The starting design was a 93-residue helical minibinder, set against a largely helical surface of a GntR C-terminal domain-containing protein from Plantibacter.

Target sequence: MHPQHRGKAGLMSVAAAEGDGVRPRRIHLFQTLGALIGGVTRVTVPSLGDVERAALVAEMDVIVRLIGRADPVAYAEHSWRLMDHLVACCPNRILVTTARDALALLSPHLSVTAETEWLDWAELGVDFPILRDAVAEGDAIAAELAVERLFGMAASPA

Starting binder sequence: MKEKIEKLKKKVEEYEAGNPSKEELVELIEEIVEVMIEVKTEDEYWAAFRLLKMAAFKLLKKLGAKKGGSGGISERLLKLFSVAIKAMNRLRQ

Modelled complex:
Amino acid sequence: MHPQHRGKAGLMSVAAAEGDGVRPRRIHLFQTLGALIGGVTRVTVPSLGDVERAALVAEMDVIVRLIGRADPVAYAEHSWRLMDHLVACCPNRILVTTARDALALLSPHLSVTAETEWLDWAELGVDFPILRDAVAEGDAIAAELAVERLFGMAASPA
Amino acid sequence: MKEKIEKLKKKVEEYEAGNPSKEELVELIEEIVEVMIEVKTEDEYWAAFRLLKMAAFKLLKKLGAKKGGSGGISERLLKLFSVAIKAMNRLRQ
């Protein structure tokens, strides 16, 4: 059975292939999430109502404080919760399905996301407030770029 | 099915407010995964998956931010997430 004959396997199909030899590399997963969550952000930010925007900004304010404390488990939990919330606000149902599948692939990597050597707290401290401000101001392009930097698709200039 | 998910939601909320043991959290996670195998819709699946993540992060907080794959609980959690991901694939067949 060939995966491509099944109408192109999604990210969930890659995870279901089982075993360490078929799991995507952590870096490639984060880059994929950067593209998908970046796209979700680009589509969603212009459609946010005032209540939804304020709730997302409040969640991001919590995360900015957690970055200041360098608390990796709390950061992972709250950032994933934020991504779920952002995806739930997205008006594009195909993006929602695809992004949810990609986010679920983080589940097997939970222990790795808690390791502090993975996170550059200085870069997060620069890039996350940029995302928060872009969402607050309705700047979809700036928000998308900030998401991509947070997922390591492009190095932060600082 | 809706009743099962609502019962789990209440239990997760109680555990978030309380101080459950590591074993109680593992048992809750197992119960959530059992429900995820049975769901019939993607909406039910994702509602249960959110509960799974909440319980998993509570467990990770109790285990602490430790280096490497330590203990049987971490490995058991990874296997339970793998089962949950496979349940979505079956739902979409």
């Amino acid at each position: 059975m060939h995966p491509q004959h099944r109408g192109k396997a999604g990210l969930m199909s890659v995870a279901a292939a089982e075993g360490d030899g078929v799991r995507p590399r952590r870096i490639h997963l984060f880059q994929t999430l950067g593209a998908l969550i970046g796209g979700v952000t680009r589509v969603t930010v212009p459609s946010l109502g005032d209540v939804e925007r304020a709730a997302l900004v409040a969640e991001m304010d919590v995360i900015v404080r957690l970055i200041g404390r360098a608390d990796p488990v709390a950061y992972a939990e709250h950032s994933w919760r934020l991504m779920d919330h952002l995806v739930a606000c997205c008006p594009n149902r195909i993006l929602v399905t695809t992004a949810r599948d990609a986010l679920a692939l983080l589940s097997p990597h939970l222990s790795v996301t808690a390791e502090t050597e993975w996170l550059d707290w200085a870069e997060l401290g620069v890039d996350f407030p940029i995302l928060r401000d872009a969402v607050a101001e309705g700047d979809a392009i700036a928000a998308e770029l900030a998401v991509e930097r947070l997922f390591g698709m492009a190095a932060s200039p600082a | 099915m809706k009743e099962k998910i609502e019962k789990l939601k209440k239990k997760v909320e109680e555990y978030e407010a309380g101080n459950p043991s590591k074993e109680e959290l593992v048992e809750l996670i197992e119960e959530i995964v059992e429900v995820m195998i049975e769901v019939k819709t993607e909406d039910e699946y994702w509602a249960a998956f959110r509960l799974l993540k909440m319980a998993a992060f509570k467990l990770l907080k109790k285990l602490g931010a430790k280096k490497g794959g330590s203990g049987g609980i971490s490995e058991r959690l990874l296997k339970l997430f793998s089962v949950a991901i496979k349940a979505m694939n079956r739902l979409r067949q």

All structures here were modeled, so every effect on binding is a prediction rather than a measurement.

The binder met the target mainly through its third and fourth helices. Along helix 3, W46 lay against the target's R100 and A104, F49 against A104, K53 against W80, F57 against A76, E77 and W80, and L60 against L110. From helix 4, L78 and I85 rested on target P108, and F81 on target S107. Salt bridges joined binder K61, K67 and R92 to target E77, E117 and D101, respectively. Each round edited the best design so far, the incumbent, and was judged against it.

Round 1 tried R92P, and computed binding went down sharply. The arginine in binder helix 4 had paired with target D101, whereas the variant could not be placed on the target with confidence. Proline removes the charge and lacks the backbone NH that a helix uses for hydrogen bonding, so either loss may have mattered.

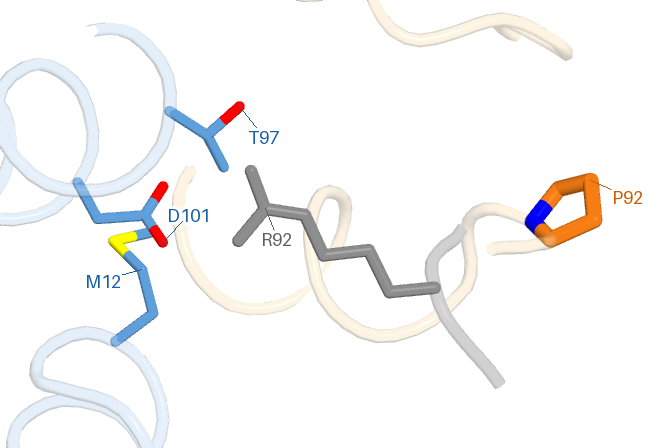
R92P is laid onto the earlier design's pose near target M12, T97 and D101, with the old side chain in gray, the new one in orange and target residues in blue. Here and below, any dashes link polar atoms that lie close in one sampled model; the description keeps to bonds found in a majority of the models.

In round 2, F81L+N89D came out behind in the prediction. Both positions lie in binder helix 4, where F81 had leaned on target S107 and N89 had no lasting partner. No reliable pose emerged. Leucine offers less flat surface than phenylalanine, and aspartate adds a negative charge and favors helices only weakly, but their effects could not be separated.

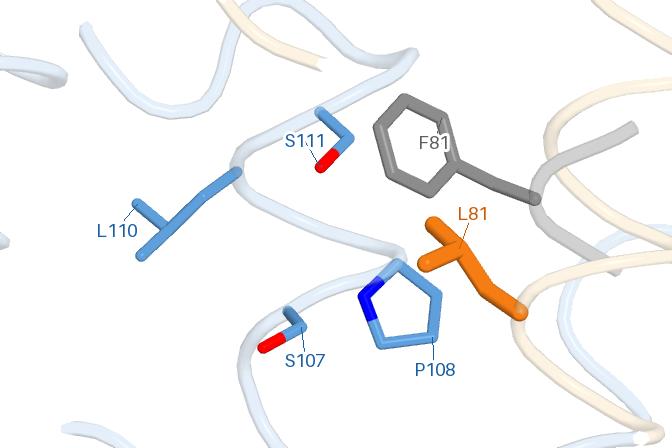
F81L is shown with target S107, P108, L110 and S111.

Round 3's W46Y+F81V was expected to be a much weaker binder. It shrank both the binder's tryptophan against target R100 and A104 and its phenylalanine against target S107, and the resulting placement was uncertain. Losing aromatic surface on both interface helices at once is a plausible cause.

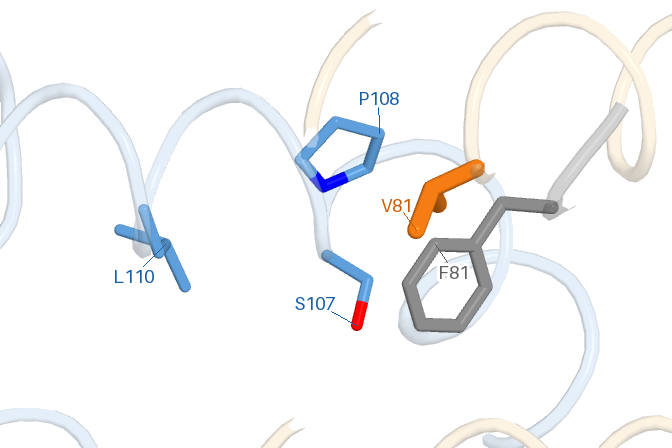
F81V appears beside target S107, P108 and L110.

With W46N+F57Y in round 4, computed binding fell a long way. The variant had no dependable pose, leaving only the old contacts as a guide. A small, polar asparagine probably could not cover target R100 and A104 as tryptophan had, while tyrosine added a hydroxyl to a ring already fitted against target A76, E77 and W80.

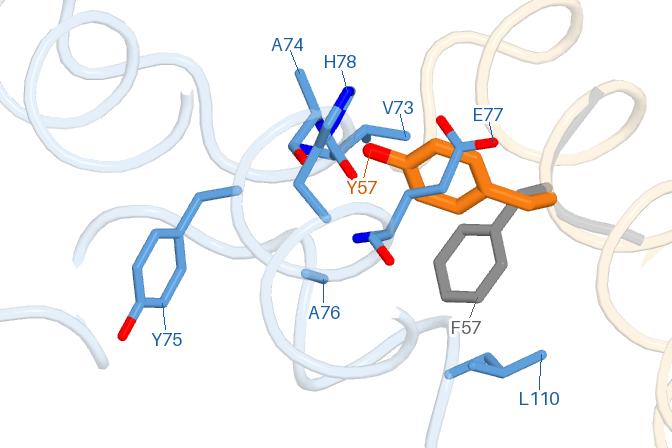
F57Y is overlaid on the earlier design's pose, among target residues including V73, A76, E77 and L110.

Round 5 made the single edit L60F, which was expected to be a weaker binder. The leucine in binder helix 3 had touched target L110, and with phenylalanine the complex was no longer well defined. Both side chains are hydrophobic, which suggests that the size or shape of the ring was the difficulty.

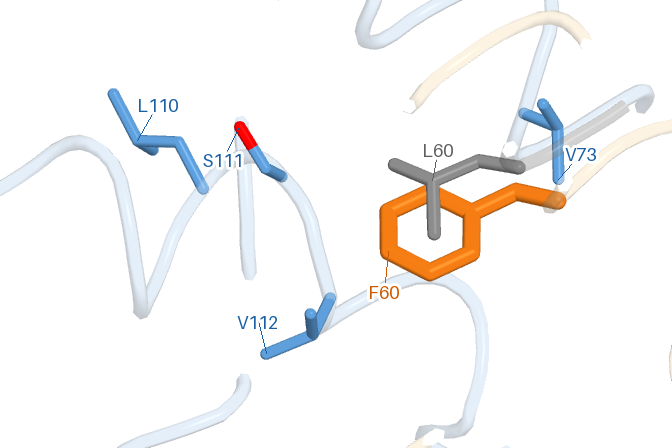
L60F is drawn with target V73, L110, S111 and V112.

W46Y+K53L, in round 6, finished far behind in the prediction. These helix 3 edits altered the binder's contacts with target R100 and A104 and with target W80, and left no trustworthy pose. Lysine can lay its long, flexible chain along an aromatic ring, something a shorter, branched leucine may do less well, though the loss of tryptophan could equally have been responsible.

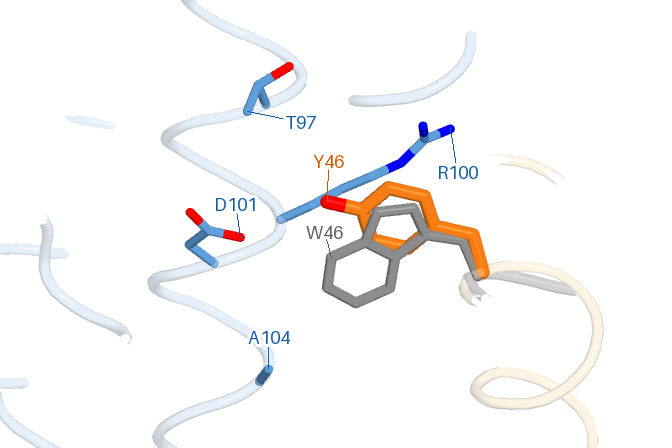
W46Y is laid onto the earlier design's pose beside target T97, R100, D101 and A104.

Round 7 combined W46Y+I85S, and computed binding went down. Binder I85 had offered a nonpolar surface to target P108, which a small, polar serine would be unlikely to match; the variant's own contacts could not be established. Every design carrying W46Y had lost ground, but each had a second edit, so tyrosine's own cost remained unknown.

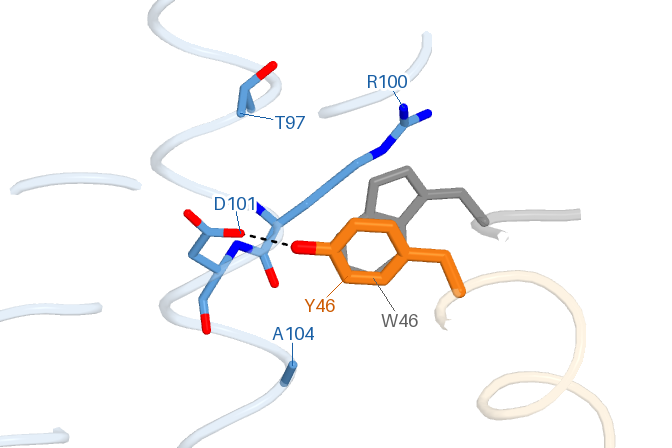
W46Y is shown with target T97, R100, D101 and A104.

Round 8 tried Y45E, and computed binding went up sharply. Neither tyrosine nor glutamate at this helix 3 position kept a steady contact with the target, but the binder shifted. Its W46 left target A104, settled against W80 and formed a hydrogen bond to D84, while its L78 gained contact with target V112. The benefit therefore seems indirect, perhaps arising from a better seat for the neighboring tryptophan, although the contacts do not explain why the shift occurred. This variant replaced the starting design as the incumbent.

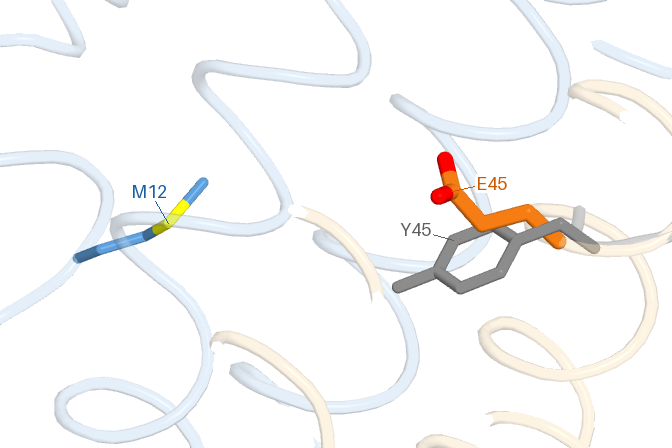
Y45E is shown with target M12.

In round 9, E42P+K62V came out far behind the new incumbent in the prediction. In binder helix 3, E42 had only grazed target T97, proline there made no lasting contact, and position 62 had none before or after. The pose moved: binder W46, M54 and L60 picked up target L103, R81 and V73, respectively, while binder L60 and F81 both lost target S111. New contacts alone were thus no sign of improvement. Proline may have disturbed the helix, but it was not tested alone.

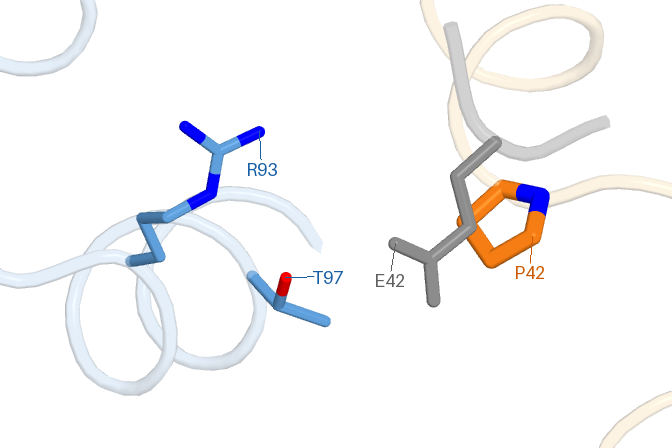
E42P appears with target R93 and T97.

Round 10's K61I+G68R was expected to be a far weaker binder. Binder K61 had formed a salt bridge with target E77, which isoleucine cannot supply. G68, in a binder loop, had no regular target partner, though replacing glycine can restrict how a loop turns. With no credible pose for the variant, both explanations stayed open.

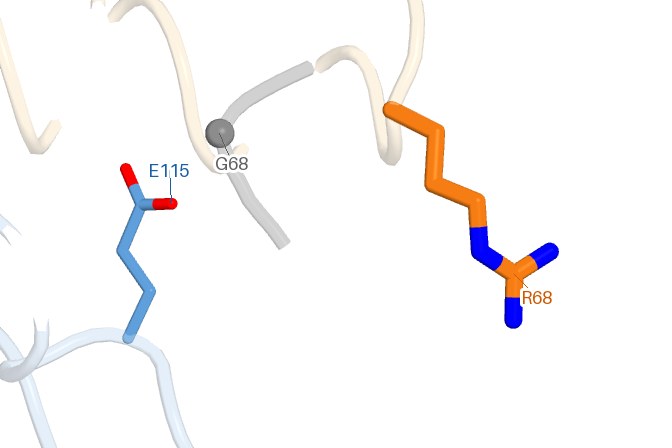
G68R is overlaid on the earlier design's pose, with target E115.

For W46D in round 11, computed binding dropped steeply. In the incumbent, this tryptophan lay against target W80 and R100 and hydrogen-bonded to target D84; the variant found no convincing placement. Aspartate would remove both the broad ring and its hydrogen-bond donor, and would put a negative charge near D84. As a lone edit, it gave direct evidence that binder position 46 mattered to the prediction.

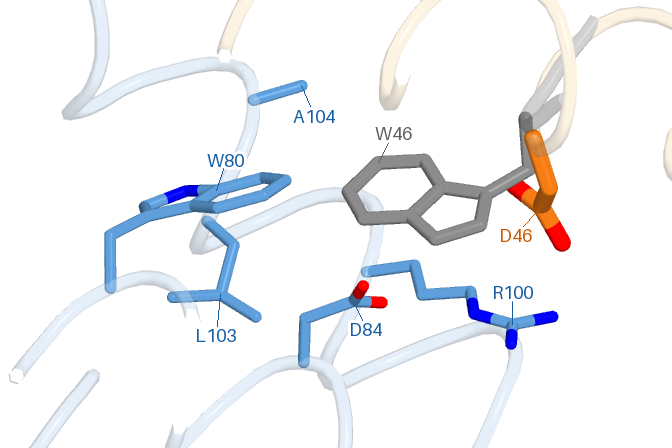
W46D is laid onto the earlier design's pose among target W80, D84, R100, L103 and A104.

K53M+K62V, in round 12, finished far ahead in the prediction. Binder K53 had lain against target W80 and S107 and hydrogen-bonded to S111. Methionine kept the contacts with W80 and S107 without that bond, while binder position 62 still had no steady partner. Elsewhere, binder W46 gained target L103, F57 gained target S111, and F81 moved from target S111 to V112.

Methionine is long and flexible like lysine but uncharged, so it may be easier to bury beside the target's tryptophan. That makes K53M an appealing explanation, yet neither edit was isolated, and K62V had also been part of the setback in round 9. Both were carried forward, joining Y45E in the incumbent.

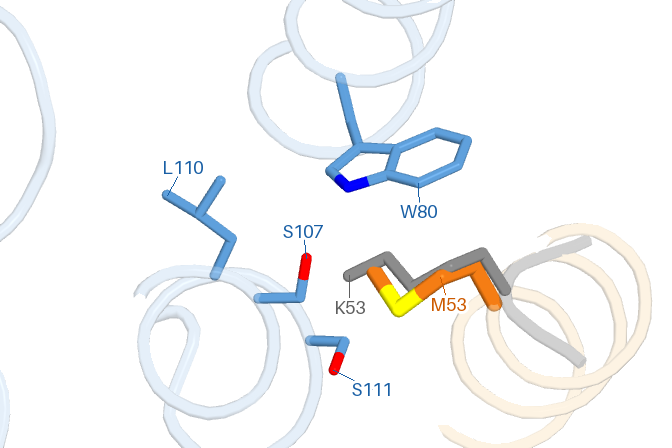
K53M is drawn with target W80, S107, L110 and S111.

Round 13 introduced S74I+M88L, and computed binding stayed about level. In binder helix 4, isoleucine at 74 turned a glancing touch on target V112 into a fuller contact, while leucine at 88 only brushed target A104, where methionine had rested. Binder W46 and I85 also gained contact with A104. The gains and the loss may have offset each other, or each may have mattered little. Neither edit was kept.

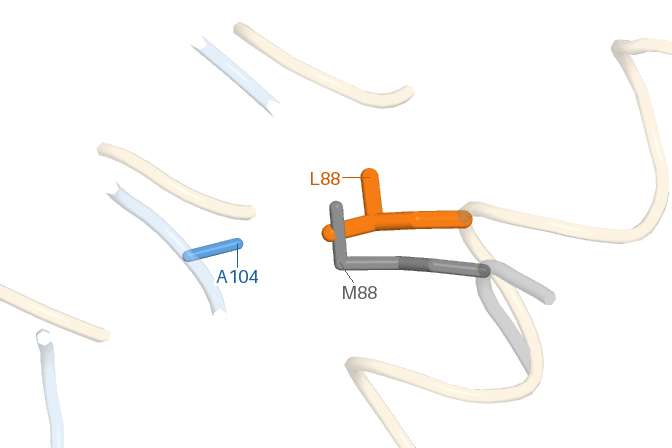
M88L is shown beside target A104.

With I85V+R92G in round 14, the design was expected to be a much weaker binder. Binder I85 by then rested on target L105, and the shorter valine only skimmed A104 and L105. Glycine at binder position 92 gave up both the close contact and the salt bridge with target D101, and binder L77 and F81 lost target V112. Helix 4 appeared to loosen along its length. This agreed with round 1 on the value of R92, although glycine, like proline, also destabilizes helices, and the valine may have contributed.

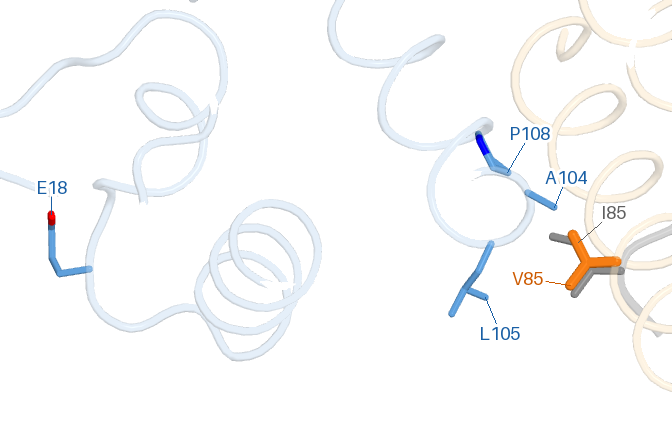
I85V appears with target E18, A104, L105 and P108.

Round 15 tested R50P, and computed binding went down by a wide margin. Binder R50 had lain against target W80 and formed a salt bridge with D84, despite the like charge of target R100 nearby. The variant could not be reliably positioned. Proline would erase those interactions and probably distort helix 3 in the middle of its binding face.

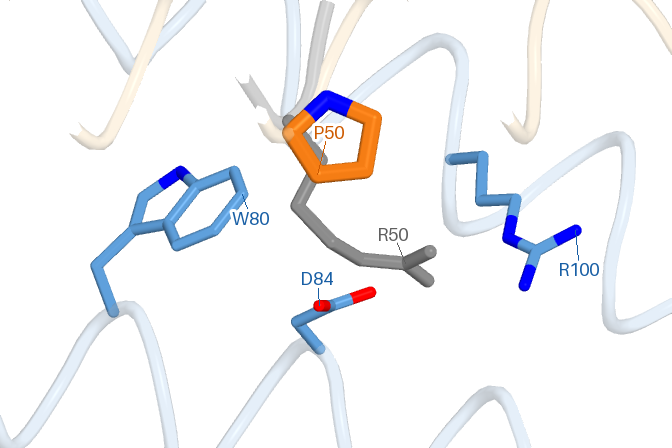
R50P is overlaid on the earlier design's pose near target W80, D84 and R100.

The best design overall was the incumbent from round 12, carrying Y45E+K53M+K62V. It had a confidently modeled interface and was expected to be a far stronger binder than the starting design.

Final binder sequence: MKEKIEKLKKKVEEYEAGNPSKEELVELIEEIVEVMIEVKTEDEEWAAFRLLMMAAFKLLKVLGAKKGGSGGISERLLKLFSVAIKAMNRLRQ

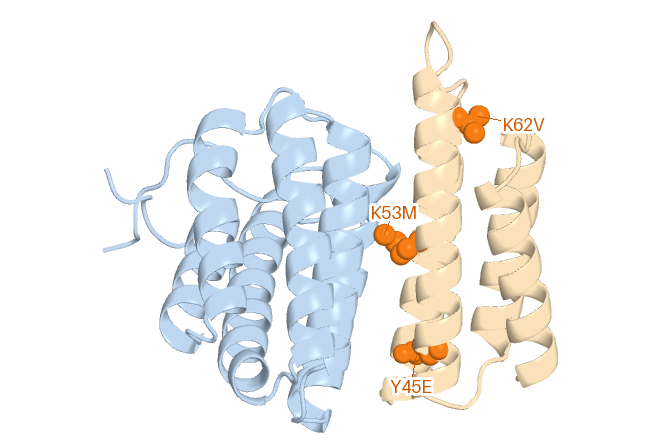
The whole final complex is shown with the target in pale blue, the binder in pale orange and the side chains that differ from the start as orange spheres.

For this target, the predictions favored a binder that surrounds target W80 with large side chains from helix 3: aromatic rings at W46, F49 and F57, and long chains at R50 and M53. Tryptophan at 46 also reached target R100 and L103 and hydrogen-bonded to D84, and leucine was preferred to phenylalanine at binder position 60. Glutamate was favored over tyrosine at 45 despite having no steady contact, and methionine at 53 was favored in company with valine at 62.

On helix 4, the favored design presented a hydrophobic strip, with L77, L78 and F81 against target V112, F81 also against P108, I85 against L105 and M88 against A104. Charged binder residues completed the interface, with R50, K61 and R92 facing target D84, E77 and D101, and E16 facing target R81. The predictions argued against prolines in the interface helices, and against designs that shrank W46, F81 or I85 or removed those positive charges, although several of these lessons rest on paired edits.